# Substitutions in a nanobody designed against SecB

The target was SecB, the protein-export chaperone of Gammaproteobacteria.

Target sequence: MKLKLKSTIARKLVLIPSNEVADFENKEDFGFGFSPAFPESESNTFMVIFEAKIKVENTHLLEITYDALFETDEDVNDKFKESCFPEVNAPAIAFPYMRAFISTFLLNAGYEPIMLPSINFSALYNDR

Starting nanobody sequence: QVQLVESGGGLVQAGGSLRLSCAASGSNSWFFRMGWYRQAPGKQRELVAAILNSGRTIYADSVKGRFTLSRDNAKNTVYLQMNSLKPEDTAVYYCNVQSIGSYWGQGTQVTVSS

Predicted starting complex, target first:
Amino acid sequence: MKLKLKSTIARKLVLIPSNEVADFENKEDFGFGFSPAFPESESNTFMVIFEAKIKVENTHLLEITYDALFETDEDVNDKFKESCFPEVNAPAIAFPYMRAFISTFLLNAGYEPIMLPSINFSALYNDR
Amino acid sequence: QVQLVESGGGLVQAGGSLRLSCAASGSNSWFFRMGWYRQAPGKQRELVAAILNSGRTIYADSVKGRFTLSRDNAKNTVYLQMNSLKPEDTAVYYCNVQSIGSYWGQGTQVTVSS
């Protein structure tokens, strides 16, 4: 089974002033979640959707939705959907792209860039 | 530390309905993906439905059209409406909340009799 990252898109990207965010001071500096998304029809493609929230210099919250489109060399069937590939391998491939995108975006927007930490997607999967 | 309070399980006849709820509380964490997994005896735990912070829902093929997941962001609560229940839906249902790590409820039994 081979996974090919075909494209990425920042579908939502918003900087929100901290005074517009409930309980901002008490929230952690970084959080994220993700999920695979599969087409309704038979296909050799699927997506990994990331959502993340990052505190920027204690003045803003960055919210991002980042979609990664994957192509497989075999059909995305029920066996594949239940495997670790969409929950481990695919997000592990795509996450560094989101990390780089966020760092570059913040730099270009006039902020100190933030480097997101490495994520152990195998550990997250095995916690099931 | 995240705490999860599950409710709504029970015994129901085939064709019937149940509504599960799960409220998340108690931490400085951001909540992202929330949803439900289930595990029948002798089977691996499987995703039933998940809802992203954006409101996008993801369903297992076996429950599409019968189950509806919704989310109340103000209460950090998800609801799983289960209609047209079948005996093969019998399992322990676990609430799952994704932050940086994963958090799990204690599980609630759903039993569908013929």

The site centered on the target's strand F30 to A37 and the strand carrying I49, E51 and K53. The binder's CDR1 reached the target loop at K27 and E28, CDR2 met target I49 and E51, and CDR3 lay against target F30, G33 and F34. Framework residues gathered around target R128.

All structures and outcomes here came from a structural model and remain plausible but untested predictions. Numbering is sequential along each chain, not by an antibody scheme, and every substitution was made in the binder.

## Trial 1: L52->Y and S54->R

In CDR2, L52 rested against target I49 and E51, while S54 hydrogen-bonded to E51 through both backbone and side chain. The variant was a poorer predicted binder, so the starting design remained the running best.

Y52 met target S35, P36 and E87. R54 formed a salt bridge with target E51 but approached the like-charged R11. The binder shifted, and CDR1 lost backbone hydrogen bonds to target K27 and E28, suggesting that room for the larger side chains came at that loop's expense.

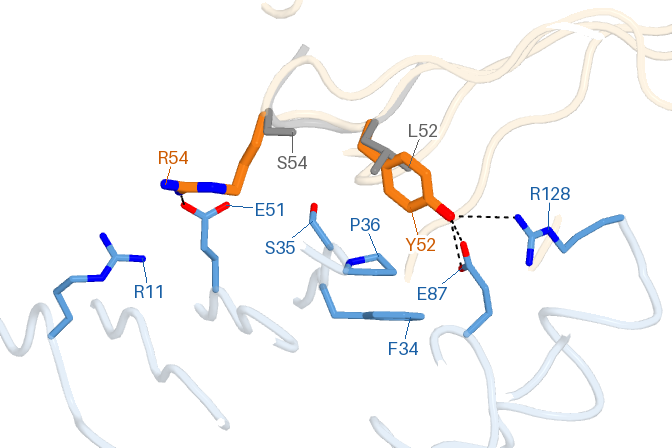
L52->Y and S54->R near target R11, S35, P36, E51 and E87, with the old binder laid onto the new pose, old side chains gray, new ones orange and target residues blue. Here and below, any dashes link polar atoms that lie close in one sampled model; the text counts only contacts that most of the models share.

## Trial 2: N28->S and S29->F

These CDR1 residues held the target loop through their backbones, N28 bonding to target E28 and S29 to target K27. Predicted binding was much weaker after the substitutions, which were dropped.

The variant could not be placed reliably on the target. Phenylalanine may have crowded the loop, or serine may have altered its shape, but the two effects could not be separated.

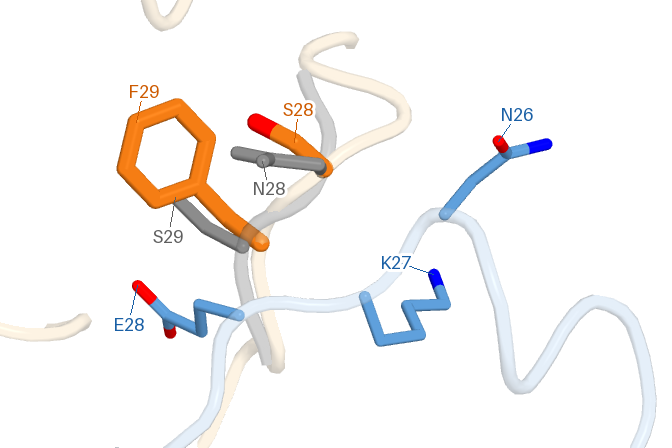
N28->S and S29->F beside target N26, K27 and E28.

## Trial 3: N28->P and R56->K

N28 shared a backbone hydrogen bond with target E28, and R56 in CDR2 lay against target I49, near the positive R11. This pair was predicted to impair binding severely and was not kept.

No dependable pose emerged. Proline restricts the backbone and lacks an amide hydrogen, making it a plausible cause, although the lysine was not tested alone.

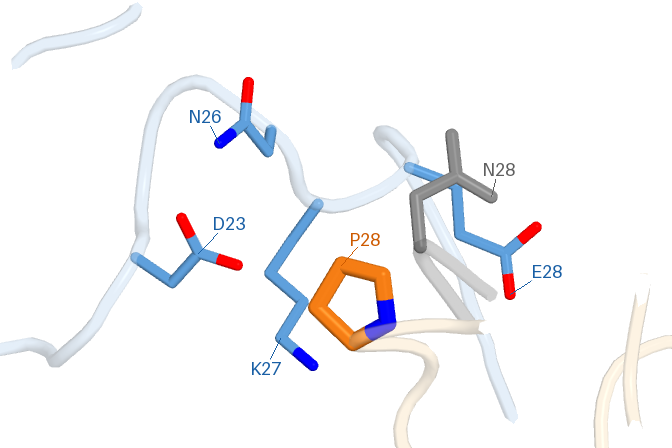
N28->P near target D23, N26, K27 and E28, with the variant laid onto the earlier design's pose.

## Trial 4: W30->D and L52->N

W30 in CDR1 lay among target V21, K27, E28, K53 and L61, while L52 touched target I49 and E51. The modelled interaction became much weaker, and the starting design stood.

The new contacts were uncertain. Both substitutions replaced hydrophobic groups with smaller polar ones, probably removing much of the packing surface.

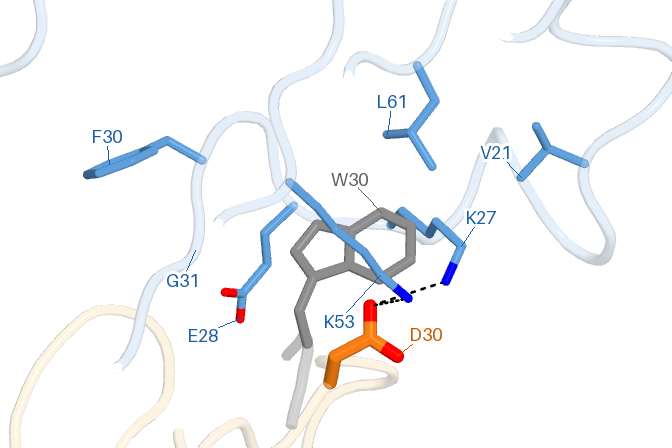
W30->D among target V21, K27, E28, K53 and L61.

## Trial 5: S29->V and F32->P

The backbone of S29 bonded to target K27. The binder's F32, also in CDR1, spanned target G31 to G33 and E51 to K53. The variant was a better predicted binder and became the running best.

V29 kept the backbone bond, while P32 covered only target F32 and G33. In CDR3, S99 traded its hydrogen bond to target E28 for one to the backbone of target F32, and I100 reached target I119. Framework W104 lost a bond to target D127. The compact proline may have let the binder settle closer to the strand, though valine could also have contributed.

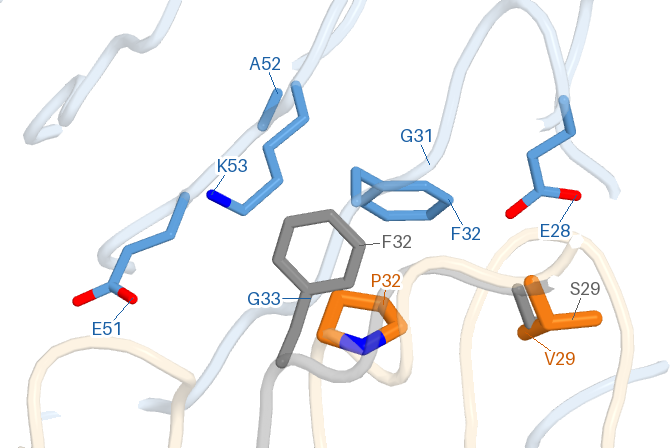
F32->P and S29->V with target E28, G31 to G33 and E51 to K53.

## Trial 6: N28->M and G101->V

N28 now touched target K27 as well as bonding to E28, and G101 in CDR3 only grazed target L124. Predicted binding was far weaker than for the running best, and neither substitution was retained.

There was no trustworthy pose to explain the loss. Methionine might have suited the CDR1 turn poorly, or CDR3 might have needed glycine's flexibility.

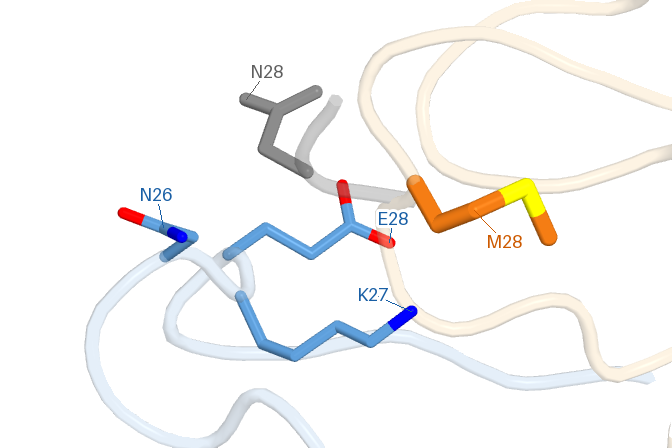
N28->M near target N26, K27 and E28, with the variant laid onto the earlier design's pose.

## Trial 7: Q98->Y and S99->Y

In CDR3, Q98 lightly brushed target F32, F34 and L124, and S99 bonded to the backbone of target F32. The double tyrosine variant was a much poorer predicted binder and was set aside.

Its position on the target was unresolved. Adjacent aromatic rings may have been too bulky to fit against the strand.

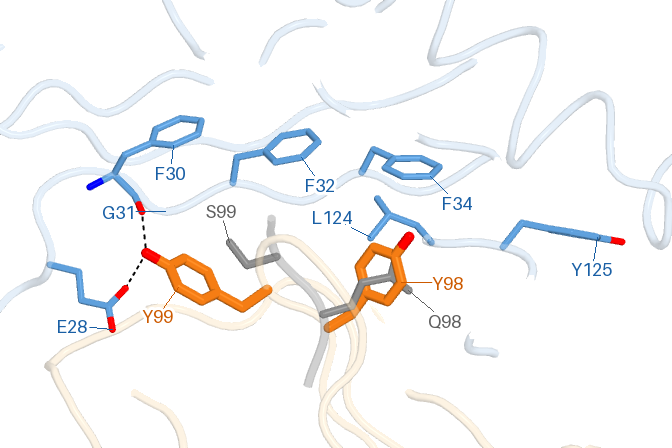
Q98->Y and S99->Y near target F30, F32, F34 and L124.

## Trial 8: R56->Y

R56 leaned on target I49. Its replacement was predicted to improve binding, and Y56 joined V29 and P32 in the running best.

The tyrosine covered target S35 and A37 as well as I49. Nearby, binder L52 gained contacts with target S35 and I49, and binder I58 with target F38. As the only substitution, Y56 accounted for the gain, probably because a broad ring suited this uncharged patch better than a flexible, charged chain.

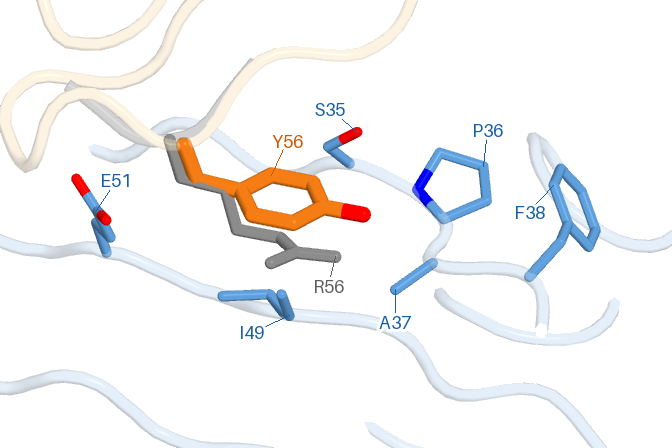
R56->Y with target S35, A37, F38 and I49.

## Trial 9: P32->V and L52->Y

P32 sat against target F32 and G33, and L52 among target F34, S35, I49 and E51. The modelled interaction weakened sharply, leaving the running best unchanged.

No reliable contacts could be read. Tyrosine at position 52 had now appeared in two unfavorable pairs, hinting that it was too large there, but losing the proline could also have mattered.

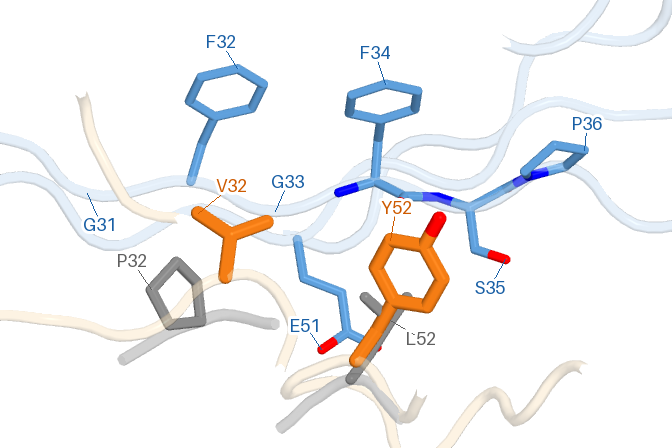
L52->Y and P32->V near target G31 to P36 and E51, with the variant laid onto the earlier design's pose.

## Trial 10: S54->Y and S99->V

S54 hydrogen-bonded to target E51, while S99 at this stage only skimmed target E28, G31, F32 and L124. Predicted binding was much weaker, and the pair was discarded.

The binder adopted a different pose. Y54 lay against target F34 and L124, with a backbone bond to F34, and V99 had no consistent partner. The original arrangement may have depended on a small hydrogen-bonding residue beside target E51, although the valine's share was unknown.

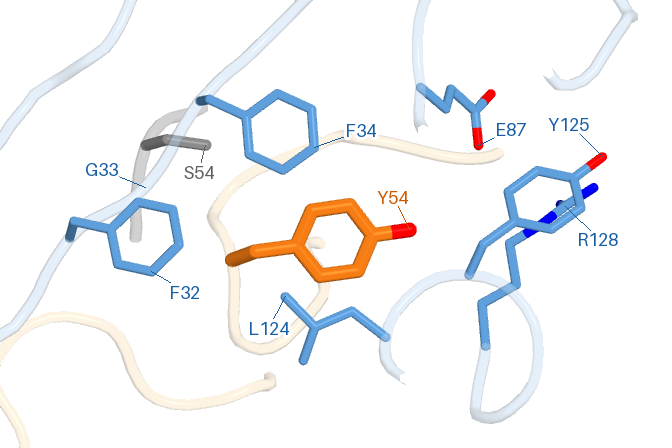
S54->Y near target F32, F34 and L124, with the old binder laid onto the new pose.

## Trial 11: Q98->I

In the running best, Q98 rested on target F34. Isoleucine was predicted to impair binding greatly and was not adopted.

I98 made only a glancing contact with target F32. Farther away, binder W30 lost a backbone bond to target E28, and binder L52 and I58 lost contact with target I49 and F38, respectively. Branching near the backbone may have disturbed how the whole binder sat.

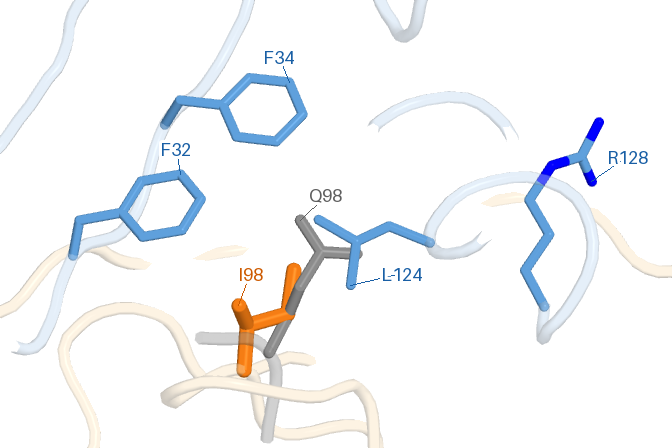
Q98->I with target F32, F34, L124 and R128.

## Trial 12: Q98->F

The same glutamine, lying against target F34, was next exchanged for an aromatic residue. The result was a far poorer predicted binder, so Q98 stayed.

The variant found no convincing pose. Together with the isoleucine and tyrosine variants, this suggested that the position favored a slender, flexible, polar side chain despite its hydrophobic neighbors.

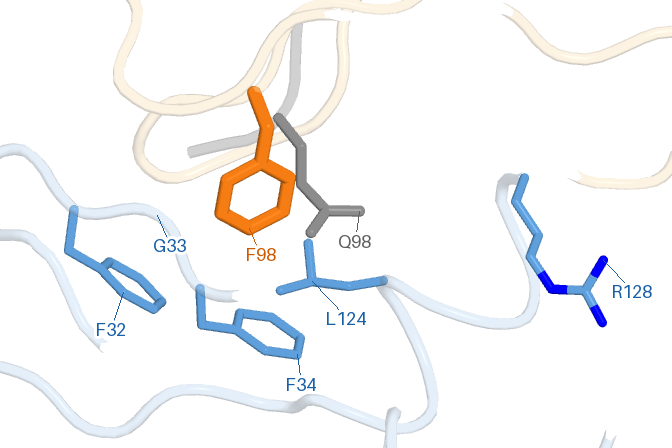
Q98->F with target F32, G33, F34, L124 and R128.

## Trial 13: N28->D and N53->E

N28 touched target K27 and bonded to the backbone of target E28. In CDR2, the backbone of N53 bonded to target E51. The modelled interaction became stronger, and both substitutions entered the running best.

Both backbone bonds survived. E53 added a salt bridge with target K53, and binder V29 gained contact with target E28, although D28 no longer packed against K27. The new charge pair was a likely contributor, while aspartate, close to asparagine in shape, may have preserved the CDR1 turn. Neither was tested alone.

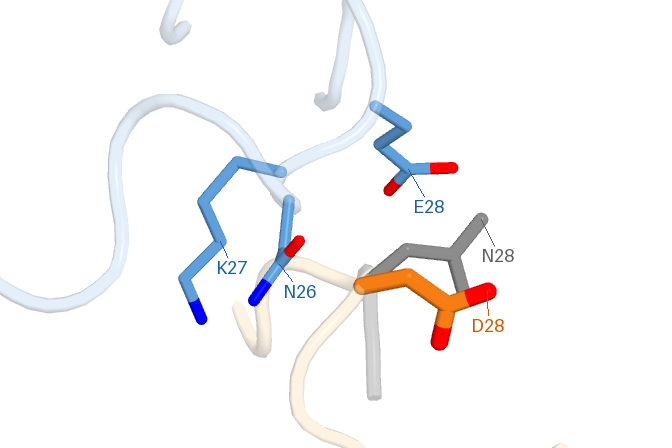
N28->D beside target N26, K27 and E28.

## Trial 14: L52->D

L52 filled the space among target F34, S35, I49 and E51. With aspartate there, predicted binding was far weaker, and leucine was retained.

D52 touched only target E51, bringing negative charges together. Binder R33 gained contacts with target F34 and S35, but other CDR1 residues lost contacts with target E28 and G33. Repulsion and lost hydrophobic packing probably both contributed.

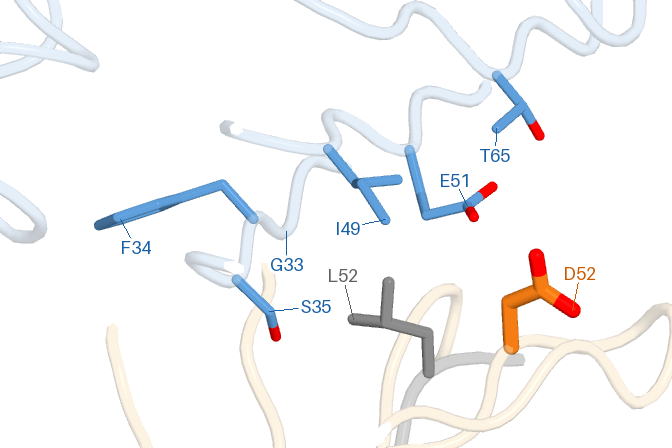
L52->D among target F34, S35, I49 and E51.

## Trial 15: S27->T

S27 in CDR1 lay at the fringe of target D23, N26 and K27. Predicted binding was essentially unchanged, and the running best kept its serine.

T27 made the same faint contacts, so the added methyl group apparently had little to engage.

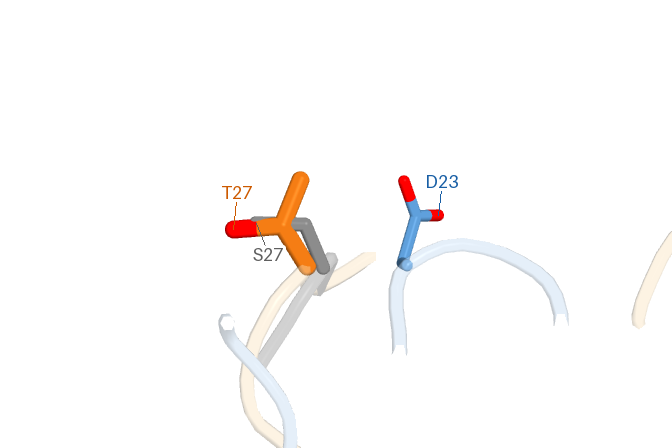
S27->T near target D23.

## The final design

The best design overall came from trial 13 and carried N28->D, S29->V, F32->P, N53->E and R56->Y. It was a far better predicted binder than the starting design, with a confidently modelled interface.

Final nanobody sequence: QVQLVESGGGLVQAGGSLRLSCAASGSDVWFPRMGWYRQAPGKQRELVAAILESGYTIYADSVKGRFTLSRDNAKNTVYLQMNSLKPEDTAVYYCNVQSIGSYWGQGTQVTVSS

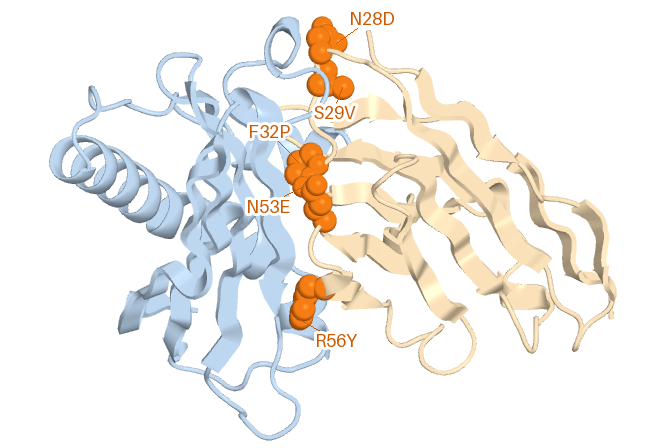
The final complex, with the target pale blue, the binder pale orange and side chains that differ from the start as orange spheres.

## What the predictions favored against SecB

In CDR1, the predictions favored backbone hydrogen bonds to target K27 and E28, with aspartate or asparagine at binder position 28, a large aromatic W30, and the compact pair V29 and P32. In CDR2, they favored a medium-sized hydrophobic L52, an acidic E53 facing target K53, a small S54 bonding to target E51, and an aromatic Y56 over target S35, A37 and I49. Of the retained substitutions, only Y56 was assessed alone.

CDR3 fared best with a flexible, polar Q98, a small S99 beside the target strand, and a hydrophobic I100 against target F30, F32 and I119. Binder R33 paired with target E87, and framework Y37, R45 and W104 surrounded target R128, although these residues and I100 were never varied.

The clearest things to avoid were a negative charge at binder position 52 and a branched or aromatic hydrophobic residue at 98. Paired substitutions argued less directly against bulky residues at 29, 52, 54 and 99, against serine, proline or methionine at 28, and against giving up W30.